# Fitting a nanobody to the HicA toxin

A lone glutamate, the only acidic residue of the site, sits on a strand beside a helix bearing basic, polar and greasy side chains. This surface belongs to the target, HicA, the toxin of a toxin-antitoxin system from Bacillales.

Target sequence: MSDYQQYLNERDKLDFLVQKGYRINAVHEHLDGASVEFFHPSSKKRETLQIGTANARKYFSSLLIKQNLGIK

The binder is a nanobody of 117 residues, with binding loops called CDR1, CDR2 and CDR3.

Starting design: EVQLVESGGGLVQPGGSLRLSCAASGGTSSVNIMGWFRQAPGKEREFVAAIDSRYGTTAYADSVKGRFTISADNSKNTAYLQMNSLKPEDTAVYYCAKVHLGSRYDWGQGTLVTVSS

Predicted structure:
């Protein structure tokens, strides 16, 4: 799978959780990428995504900025 | 507790440039987001720019896009705001902030930028 296709897949997973009302609760860096923990404030459910591409890491970082700064 | 010290403010002519610095010390955070906000007299504090220093991701207010650039030097725990093509409406006290989860902020004391002939 190309790096760009992996990015698109990872972006879609991130977008899906955000659209379902999840918020980023923690980020854990490791050699092969990042583990991004999401938390749903209403259901109290937690989900964790493994993000390996550089572009998807930049993408969830932009989501994190928007989430914590209230930027549309 | 994070301590933030801004510097670089001053008086500048329209069209001029200034570079603001924000040195962070103390405290820890699981989120490496630093930002700049500004407050003009009689107005509410507004967002200017932010950077996630871990990934280099930036965000800007529409009013400053293309004119302002935020950057970071992680070895110095310092964020910078390069302000070009300054306009009188950019006149404000500029505040550095460290942004935490839950939209909680630690604020600097502010540095005044005046853009006037």
């Amino acid at each position: 799978m190309s790096d760009y296709q992996q990015y698109l897949n990872e972006r879609d997973k991130l977008d899906f959780l955000v659209q379902k009302g999840y918020r980023i609760n923690a980020v854990h860096e490791h050699l092969d990428g990042a583990s991004v923990e999401f938390f749903h404030p209403s259901s109290k459910k937690r989900e964790t995504l493994q993000i390996g591409t550089a572009n998807a890491r930049k993408y969830f970082s932009s989501l994190l900025i928007k989430q914590n700064l209230g930027i549309k | 507790e994070v301590q933030l010290v801004e510097s670089g403010g001053g008086l500048v002519q329209p069209g001029g440039s200034l570079r603001l610095s924000c040195a962070a010390s103390g405290g820890t955070s699981s989120v490496n987001i630093m930002g700049w906000f500004r407050q003009a007299p009689g107005k509410e504090r507004e967002f200017v720019a932010a950077i996630d220093s871990r990934y280099g991701t930036t965000a800007y207010a529409d009013s400053v896009k293309g004119r302002f650039t935020i950057s970071a030097d992680n070895s110095k725990n310092t964020a910078y705001l390069q302000m070009n093509s300054l306009k009188p409406e950019d006149t404000a006290v500029y505040y550095c902030a460290k942004v935490h989860l839950g939209s909680r902020y630690d604020w600097g004391q502010g540095t005044l930028v005046t853009v006037s002939s």

Each step makes one or more substitutions in the incumbent, the best binder so far. All structures and effects on binding here are computed predictions, not laboratory measurements.

## CDR2 and the target helix

Step 1. What is the impact of G56→D on binding strength?

Result: Predicted binding is essentially unaffected, and the starting design stays. G56 has no stable contact with the target, and the aspartate only grazes target K58. Opposite charges near each other do not guarantee a salt bridge.

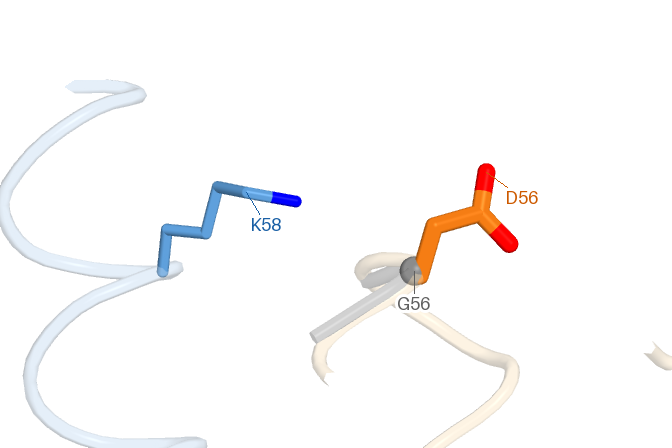
G56→D near target K58, with the old side chain gray, the new one orange and target residues blue. These views use one predicted model apiece and draw its polar contacts as dashes; the discussion ignores those that don't recur across predictions.

Step 2. Would D52→Y hurt the binder's grip on the target?

Result: No, it is predicted to improve it, and Y52 is kept. The aspartate hydrogen-bonds to target S61. Tyrosine gives up that bond but lies against S61, L64 and I65, while binder V31 and L101 gain contacts with target V27 and L64, respectively. A broad ring probably suits this partly greasy surface better than a short acid.

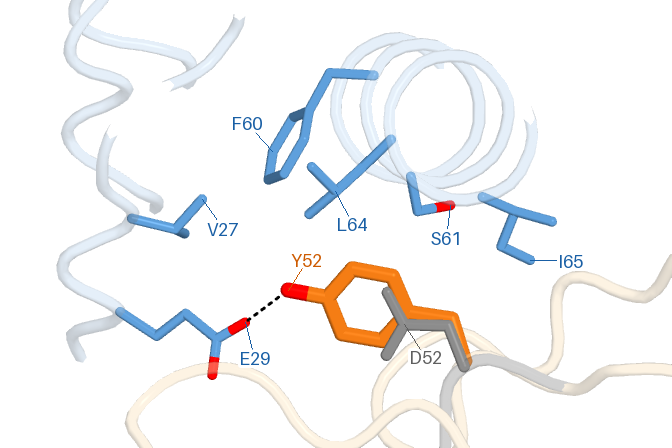
D52→Y with target V27, E29, F60, S61, L64 and I65.

Step 3. What do T57→K and A59→M together do to binding?

Result: They severely impair predicted binding and are dropped. T57 hydrogen-bonds to target S61 and rests against S62 and I65, while A59 skims target I65 and I71. The variant cannot be placed reliably on the target, so its contacts offer no explanation.

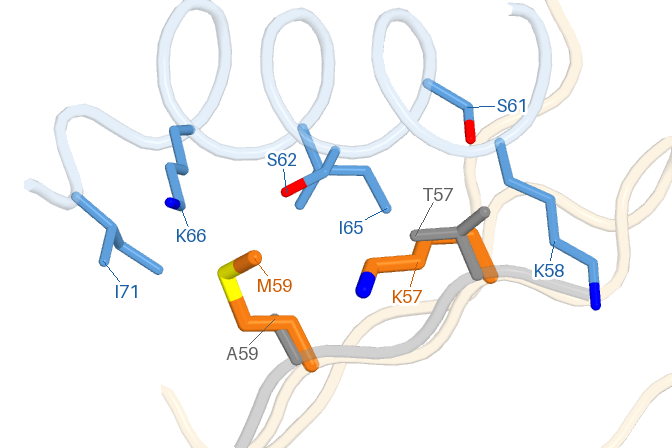
T57→K and A59→M with target K58, S61, S62, I65, K66 and I71.

Step 4. Is the A59→F variant a stronger binder than the incumbent?

Result: No, it is predicted to be about equivalent, so A59 stays. Phenylalanine turns alanine's glancing contacts into packing against target I65, K66 and I71, but binder Y55 loses its hydrogen bond to target E29. The gain and loss may cancel.

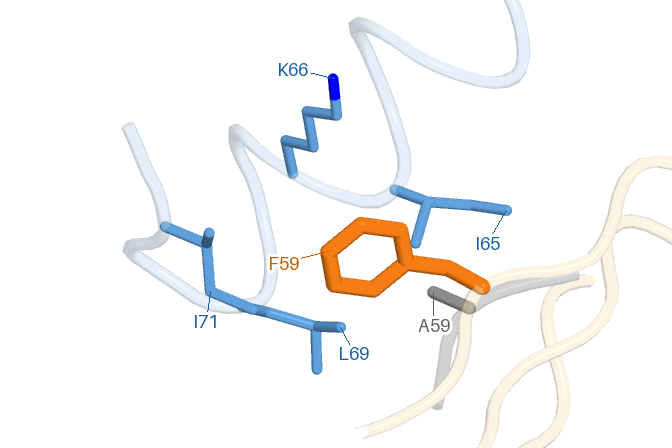
A59→F with target I65, K66, L69 and I71.

Step 5. How do S30→H and Y52→G affect binding strength?

Result: Computed binding strength falls sharply, and the incumbent stands. S30 hydrogen-bonds to the backbone of target V27, and Y52 covers target S61, L64 and I65. Losing the ring is a plausible cause, but the variant has no trustworthy placement and neither substitution is tested alone.

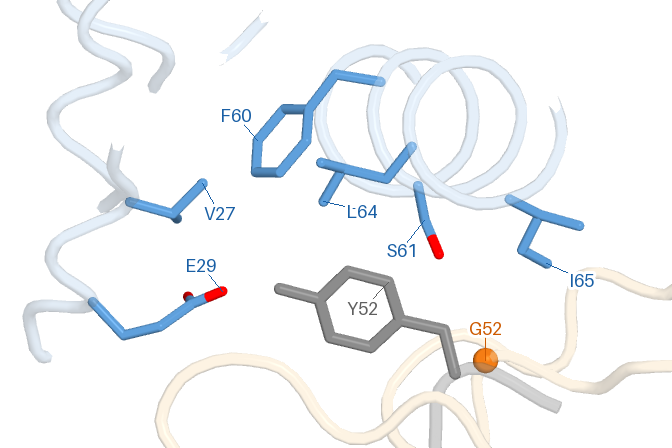
Y52→G with target V27, E29, F60, S61, L64 and I65.

## CDR3 and the end of the helix

Step 6. Would V99→F weaken the binder's hold?

Result: No, the modelled hold improves, and F99 is carried forward. Both side chains lie against target N68 and L69, but with phenylalanine, binder H100 gains a backbone hydrogen bond to N68 and binder S103 bonds to the backbone of target Q67. The larger ring may seat CDR3 better, outweighing some packing lost by binder F47 and Y52.

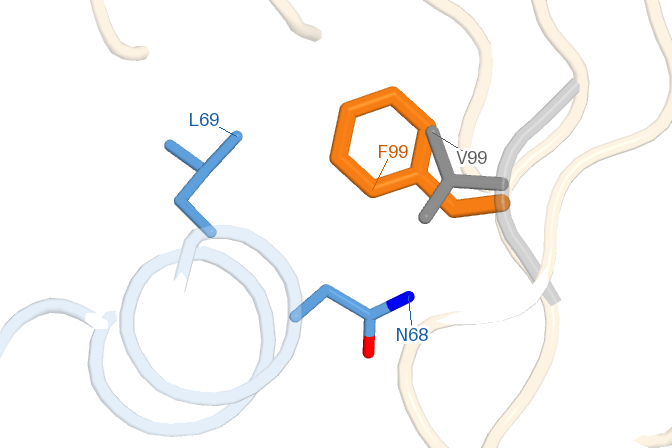
V99→F with target N68 and L69.

## The loops across strand and helix

Step 7. What does G56→D do to binding now that Y52 and F99 are present?

Result: It leaves predicted binding about unchanged, and G56 remains. A faint touch on target K58 becomes a backbone hydrogen bond, which apparently adds little.

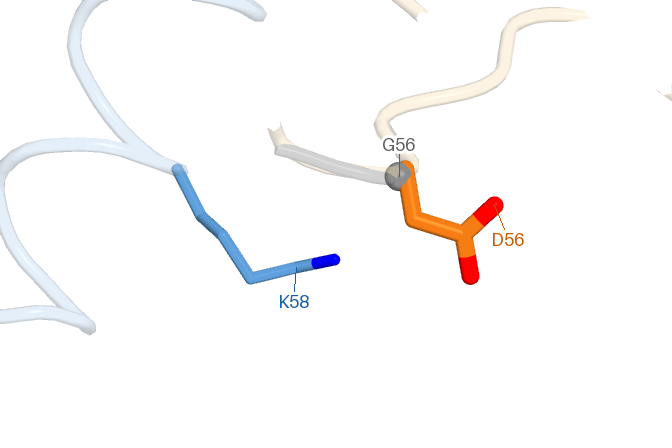
G56→D beside target K58.

Step 8. Does the variant with I33→F, Y55→H and H100→N bind more strongly than the incumbent?

Result: No, it is predicted to be far weaker and is discarded. F33 keeps isoleucine's contacts with target L64 and I65 and adds N68, but N100 loses histidine's backbone bond to N68. Where Y55 spans target E29, R57, F60 and S61, H55 only bonds to E29 and leans on R57. Binder R54 also loses its salt bridge to E29, and binder T57 its bond to S61. A loosened CDR2 may explain the drop, though no single substitution can be blamed.

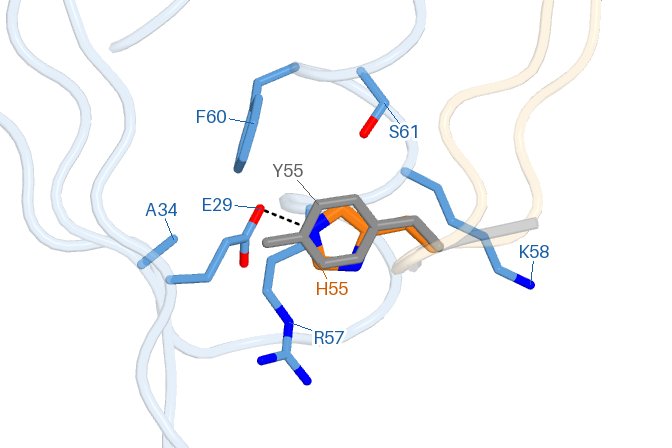
Y55→H with target E29, A34, R57, K58, F60 and S61.

Step 9. What impact do R54→F and T57→Q have on binding strength?

Result: Predicted strength decreases greatly, so neither is kept. R54 forms a salt bridge with target E29 and bonds to the backbone of target H30; phenylalanine touches both but can make neither bond. Q57 hydrogen-bonds to target S62, where threonine bonds to S61. New hydrogen bonds from binder N32 and Y55 seem not to compensate.

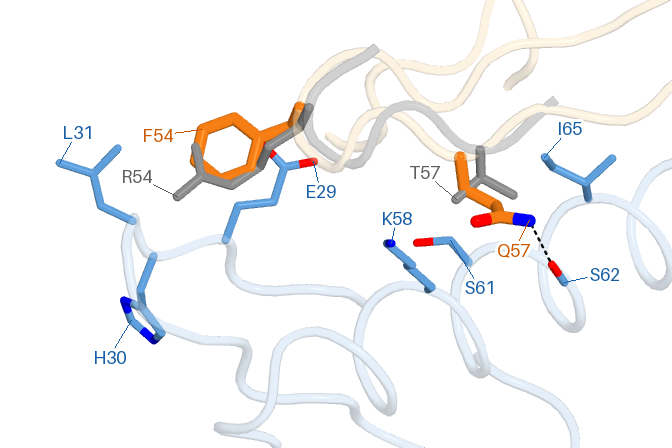
R54→F and T57→Q with target E29, H30, K58, S61 and S62.

Step 10. Would V31→E, F99→S and L101→F hurt the binder's grip?

Result: Yes, the predicted grip is much weaker, and all are dropped. V31 nestles against target V27 and L64, whereas glutamate hardly reaches V27. S99 bonds to target N68 but gives up the ring's packing on N68 and L69, and binder S103 loses its bonds to the target backbone. F101 trades target A26 for N25 and V27. Lost nonpolar contact and a looser CDR3 are likely contributors.

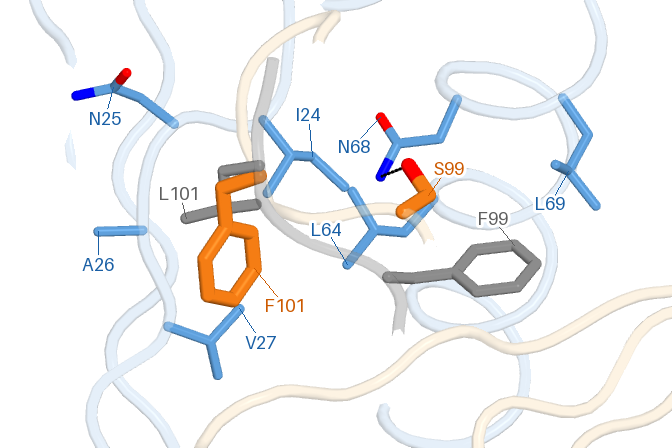
F99→S and L101→F with target N25, A26, V27, L64, N68 and L69.

Step 11. What does pairing G56→D with L101→I do to binding?

Result: It enhances predicted binding, and both join the incumbent. D56 again makes a backbone bond to target K58. I101 keeps leucine's contacts with target A26 and L64 and adds N25, while binder S30 gains a bond to the backbone of target V27. Since G56→D alone changes little in step 7, the gain probably depends on isoleucine, whose branching may fit the strand better.

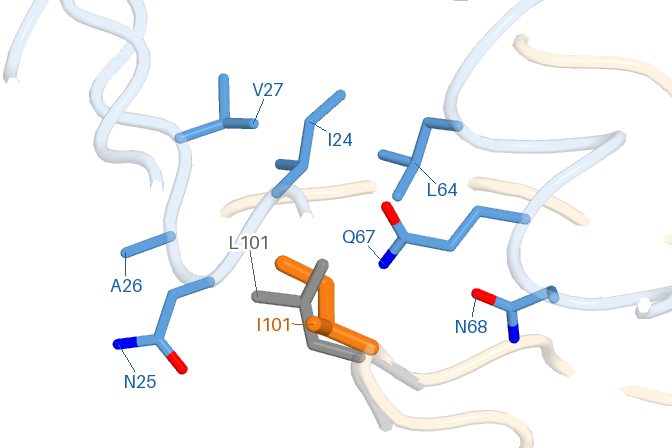
L101→I with target I24, N25, A26, V27 and L64.

## CDR2 and the nonpolar patch

Step 12. Is the A50→W variant a stronger binder than the incumbent?

Result: No, it is computed to be far weaker, and A50 stays. Alanine sits against target I65, while tryptophan meets L69 instead. Binder I33 loses I65, and binder F37 and F99 both lose L69, suggesting that the bulky ring crowds its neighbours off the helix.

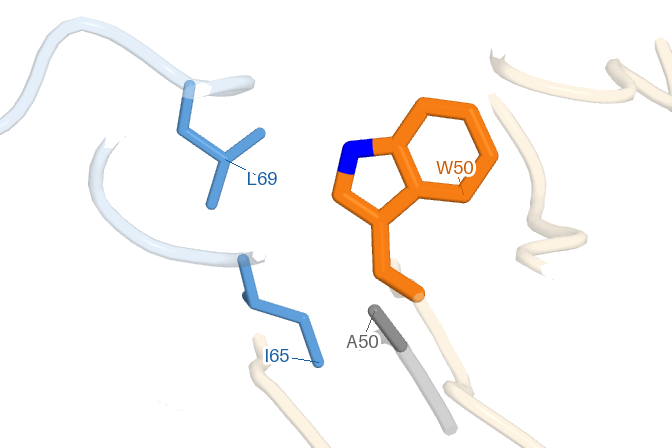
A50→W with target I65 and L69.

Step 13. How does Y52→M affect binding strength?

Result: Modelled strength drops steeply, so Y52 is retained. In this incumbent the tyrosine touches target E29 and S61 and hydrogen-bonds to E29. Methionine keeps only S61, and binder Y55 swaps its backbone bond to target K58 for a bond to E29. Greasiness alone seems insufficient where a rigid ring with a hydroxyl fits.

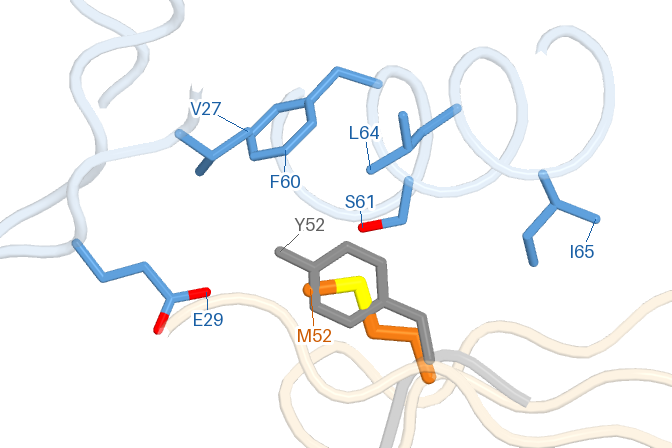
Y52→M with target V27, E29, F60, S61, L64 and I65.

## The loops around the glutamate

Step 14. Would V31→I, N32→R and G102→L loosen the binder's grip?

Result: Yes, they weaken predicted binding, and the incumbent stands. Unlike asparagine, R32 reaches the backbone of target V27, but I31 loses valine's contact with that residue. L102 only brushes target R23 and N68, adding little over glycine. Binder S30 and R54 lose bonds to the target backbone and binder I101 leaves target A26, losses that may outweigh the new bond.

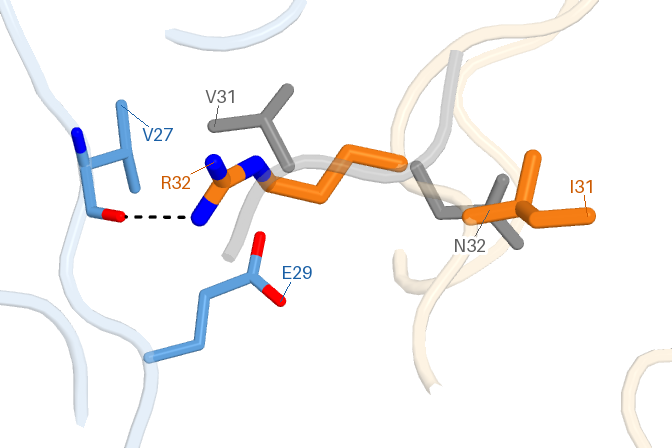
V31→I and N32→R with target V27 and E29, the old binder overlaid on the new pose.

Step 15. What do S30→R, Y55→M and D56→Y do to binding?

Result: They greatly impair predicted binding and are set aside. R30 still bonds to the backbone of target V27 and adds contacts with A26 and H28. M55 stays on target R57 and K58 but loses F60 and S61, and Y56 gives up the backbone bond to K58. As in step 8, losing Y55 is a suspect, though not an isolated one.

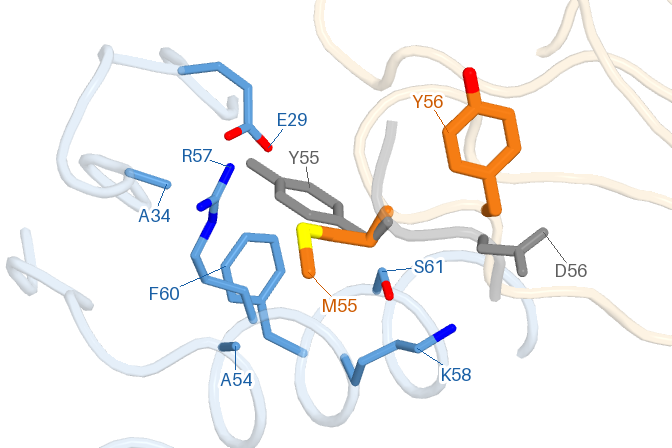
Y55→M and D56→Y with target E29, R57, K58, F60 and S61.

Step 16. Is the variant with V31→I, N32→R and M34→W a stronger binder than the incumbent?

Result: Yes, it is predicted to be stronger, and all three are kept. I31 again loses target V27, but R32 now adds a salt bridge with target E29 to its bond with the V27 backbone. Binder Y52 gains target F60, although binder S30, R54 and D56 lose hydrogen bonds.

Neither M34 nor W34 makes lasting contact with the target, so tryptophan may act by shaping CDR1 from within. This variant also lacks the G102→L of step 14, so the different outcome could reflect W34, the retained glycine or both.

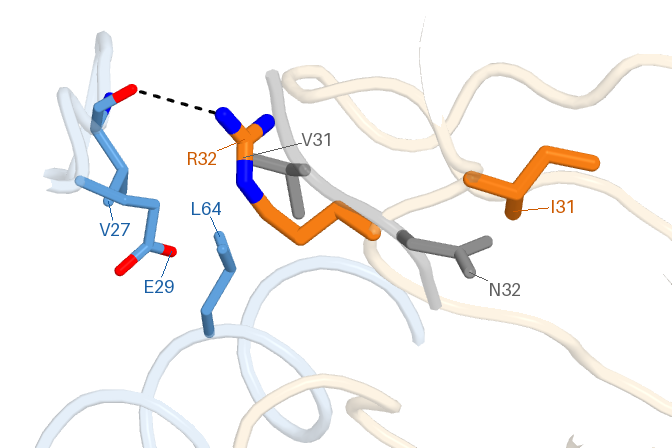
V31→I and N32→R with target V27, E29 and L64.

Step 17. What is the impact of Y55→E on binding strength?

Result: Expected strength decreases greatly, and Y55 stays. Tyrosine hydrogen-bonds to target E29 and lies against E29, R57 and F60. Glutamate gains a salt bridge with R57 but abandons E29 and F60, and binder R32 loses its bond to target V27. The ion pair apparently cannot replace the ring, and an acid near E29 may also be repelled.

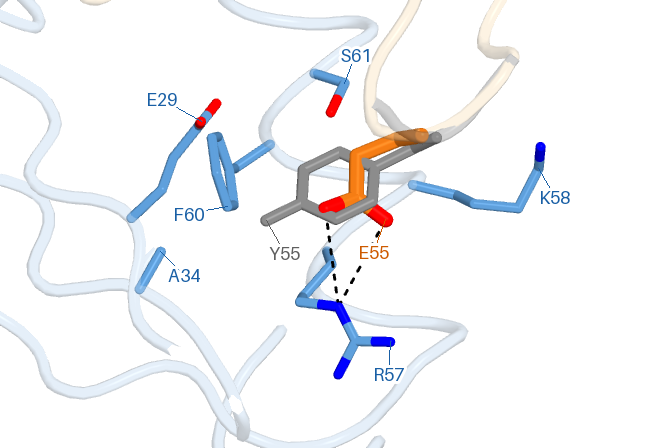
Y55→E with target E29, A34, R57, K58, F60 and S61.

## CDR3 beside the helix

Step 18. Would H100→Y hurt the binder's grip?

Result: No, predicted binding holds about steady, and H100 remains. Both residues make a backbone hydrogen bond to target N68, which may be why the exchange matters little.

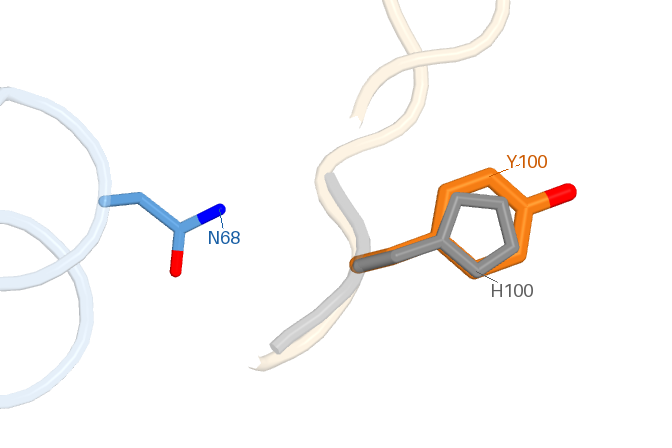
H100→Y with target N68.

## The whole interface

The best design is the incumbent from step 16, carrying V31→I, N32→R, M34→W, D52→Y, G56→D, V99→F and L101→I. It is predicted to bind far better than the start, and its interface is modelled with confidence.

Final design: EVQLVESGGGLVQPGGSLRLSCAASGGTSSIRIWGWFRQAPGKEREFVAAIYSRYDTTAYADSVKGRFTISADNSKNTAYLQMNSLKPEDTAVYYCAKFHIGSRYDWGQGTLVTVSS

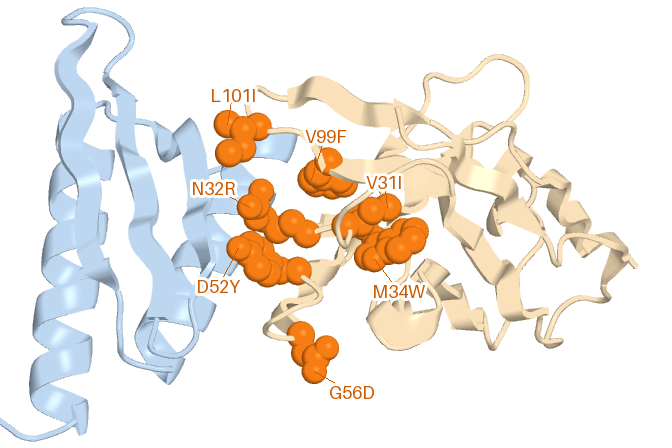
The final complex, with the target pale blue, the binder pale orange and side chains that differ from the start as orange spheres.

Around target E29, the predictions favor positive charges and hydrogen-bond donors. Binder R32 and R54 form salt bridges with it, though neither is tested alone. Binder Y52 and Y55 bond to it while covering target F60, and single substitutions support tyrosine at both positions. Nearby, the binder's small, polar T57 bonds to target S61.

Along the rest of the helix, they favor nonpolar side chains of fitting size: binder I33 and a small A50 against target I65, and aromatic F37, F47 and F99 against target L69. Binder H100, S103 and Y105 hold target N68 through hydrogen bonds involving the backbone, and the binder's branched I101 meets the target strand at N25 and A26.

The predictions argue against great bulk at binder position 50, replacing the tyrosine at 52 or 55, and combinations that remove R54, T57 or F99. A new salt bridge or a larger side chain is unlikely to help when it costs the packing and hydrogen bonds around it.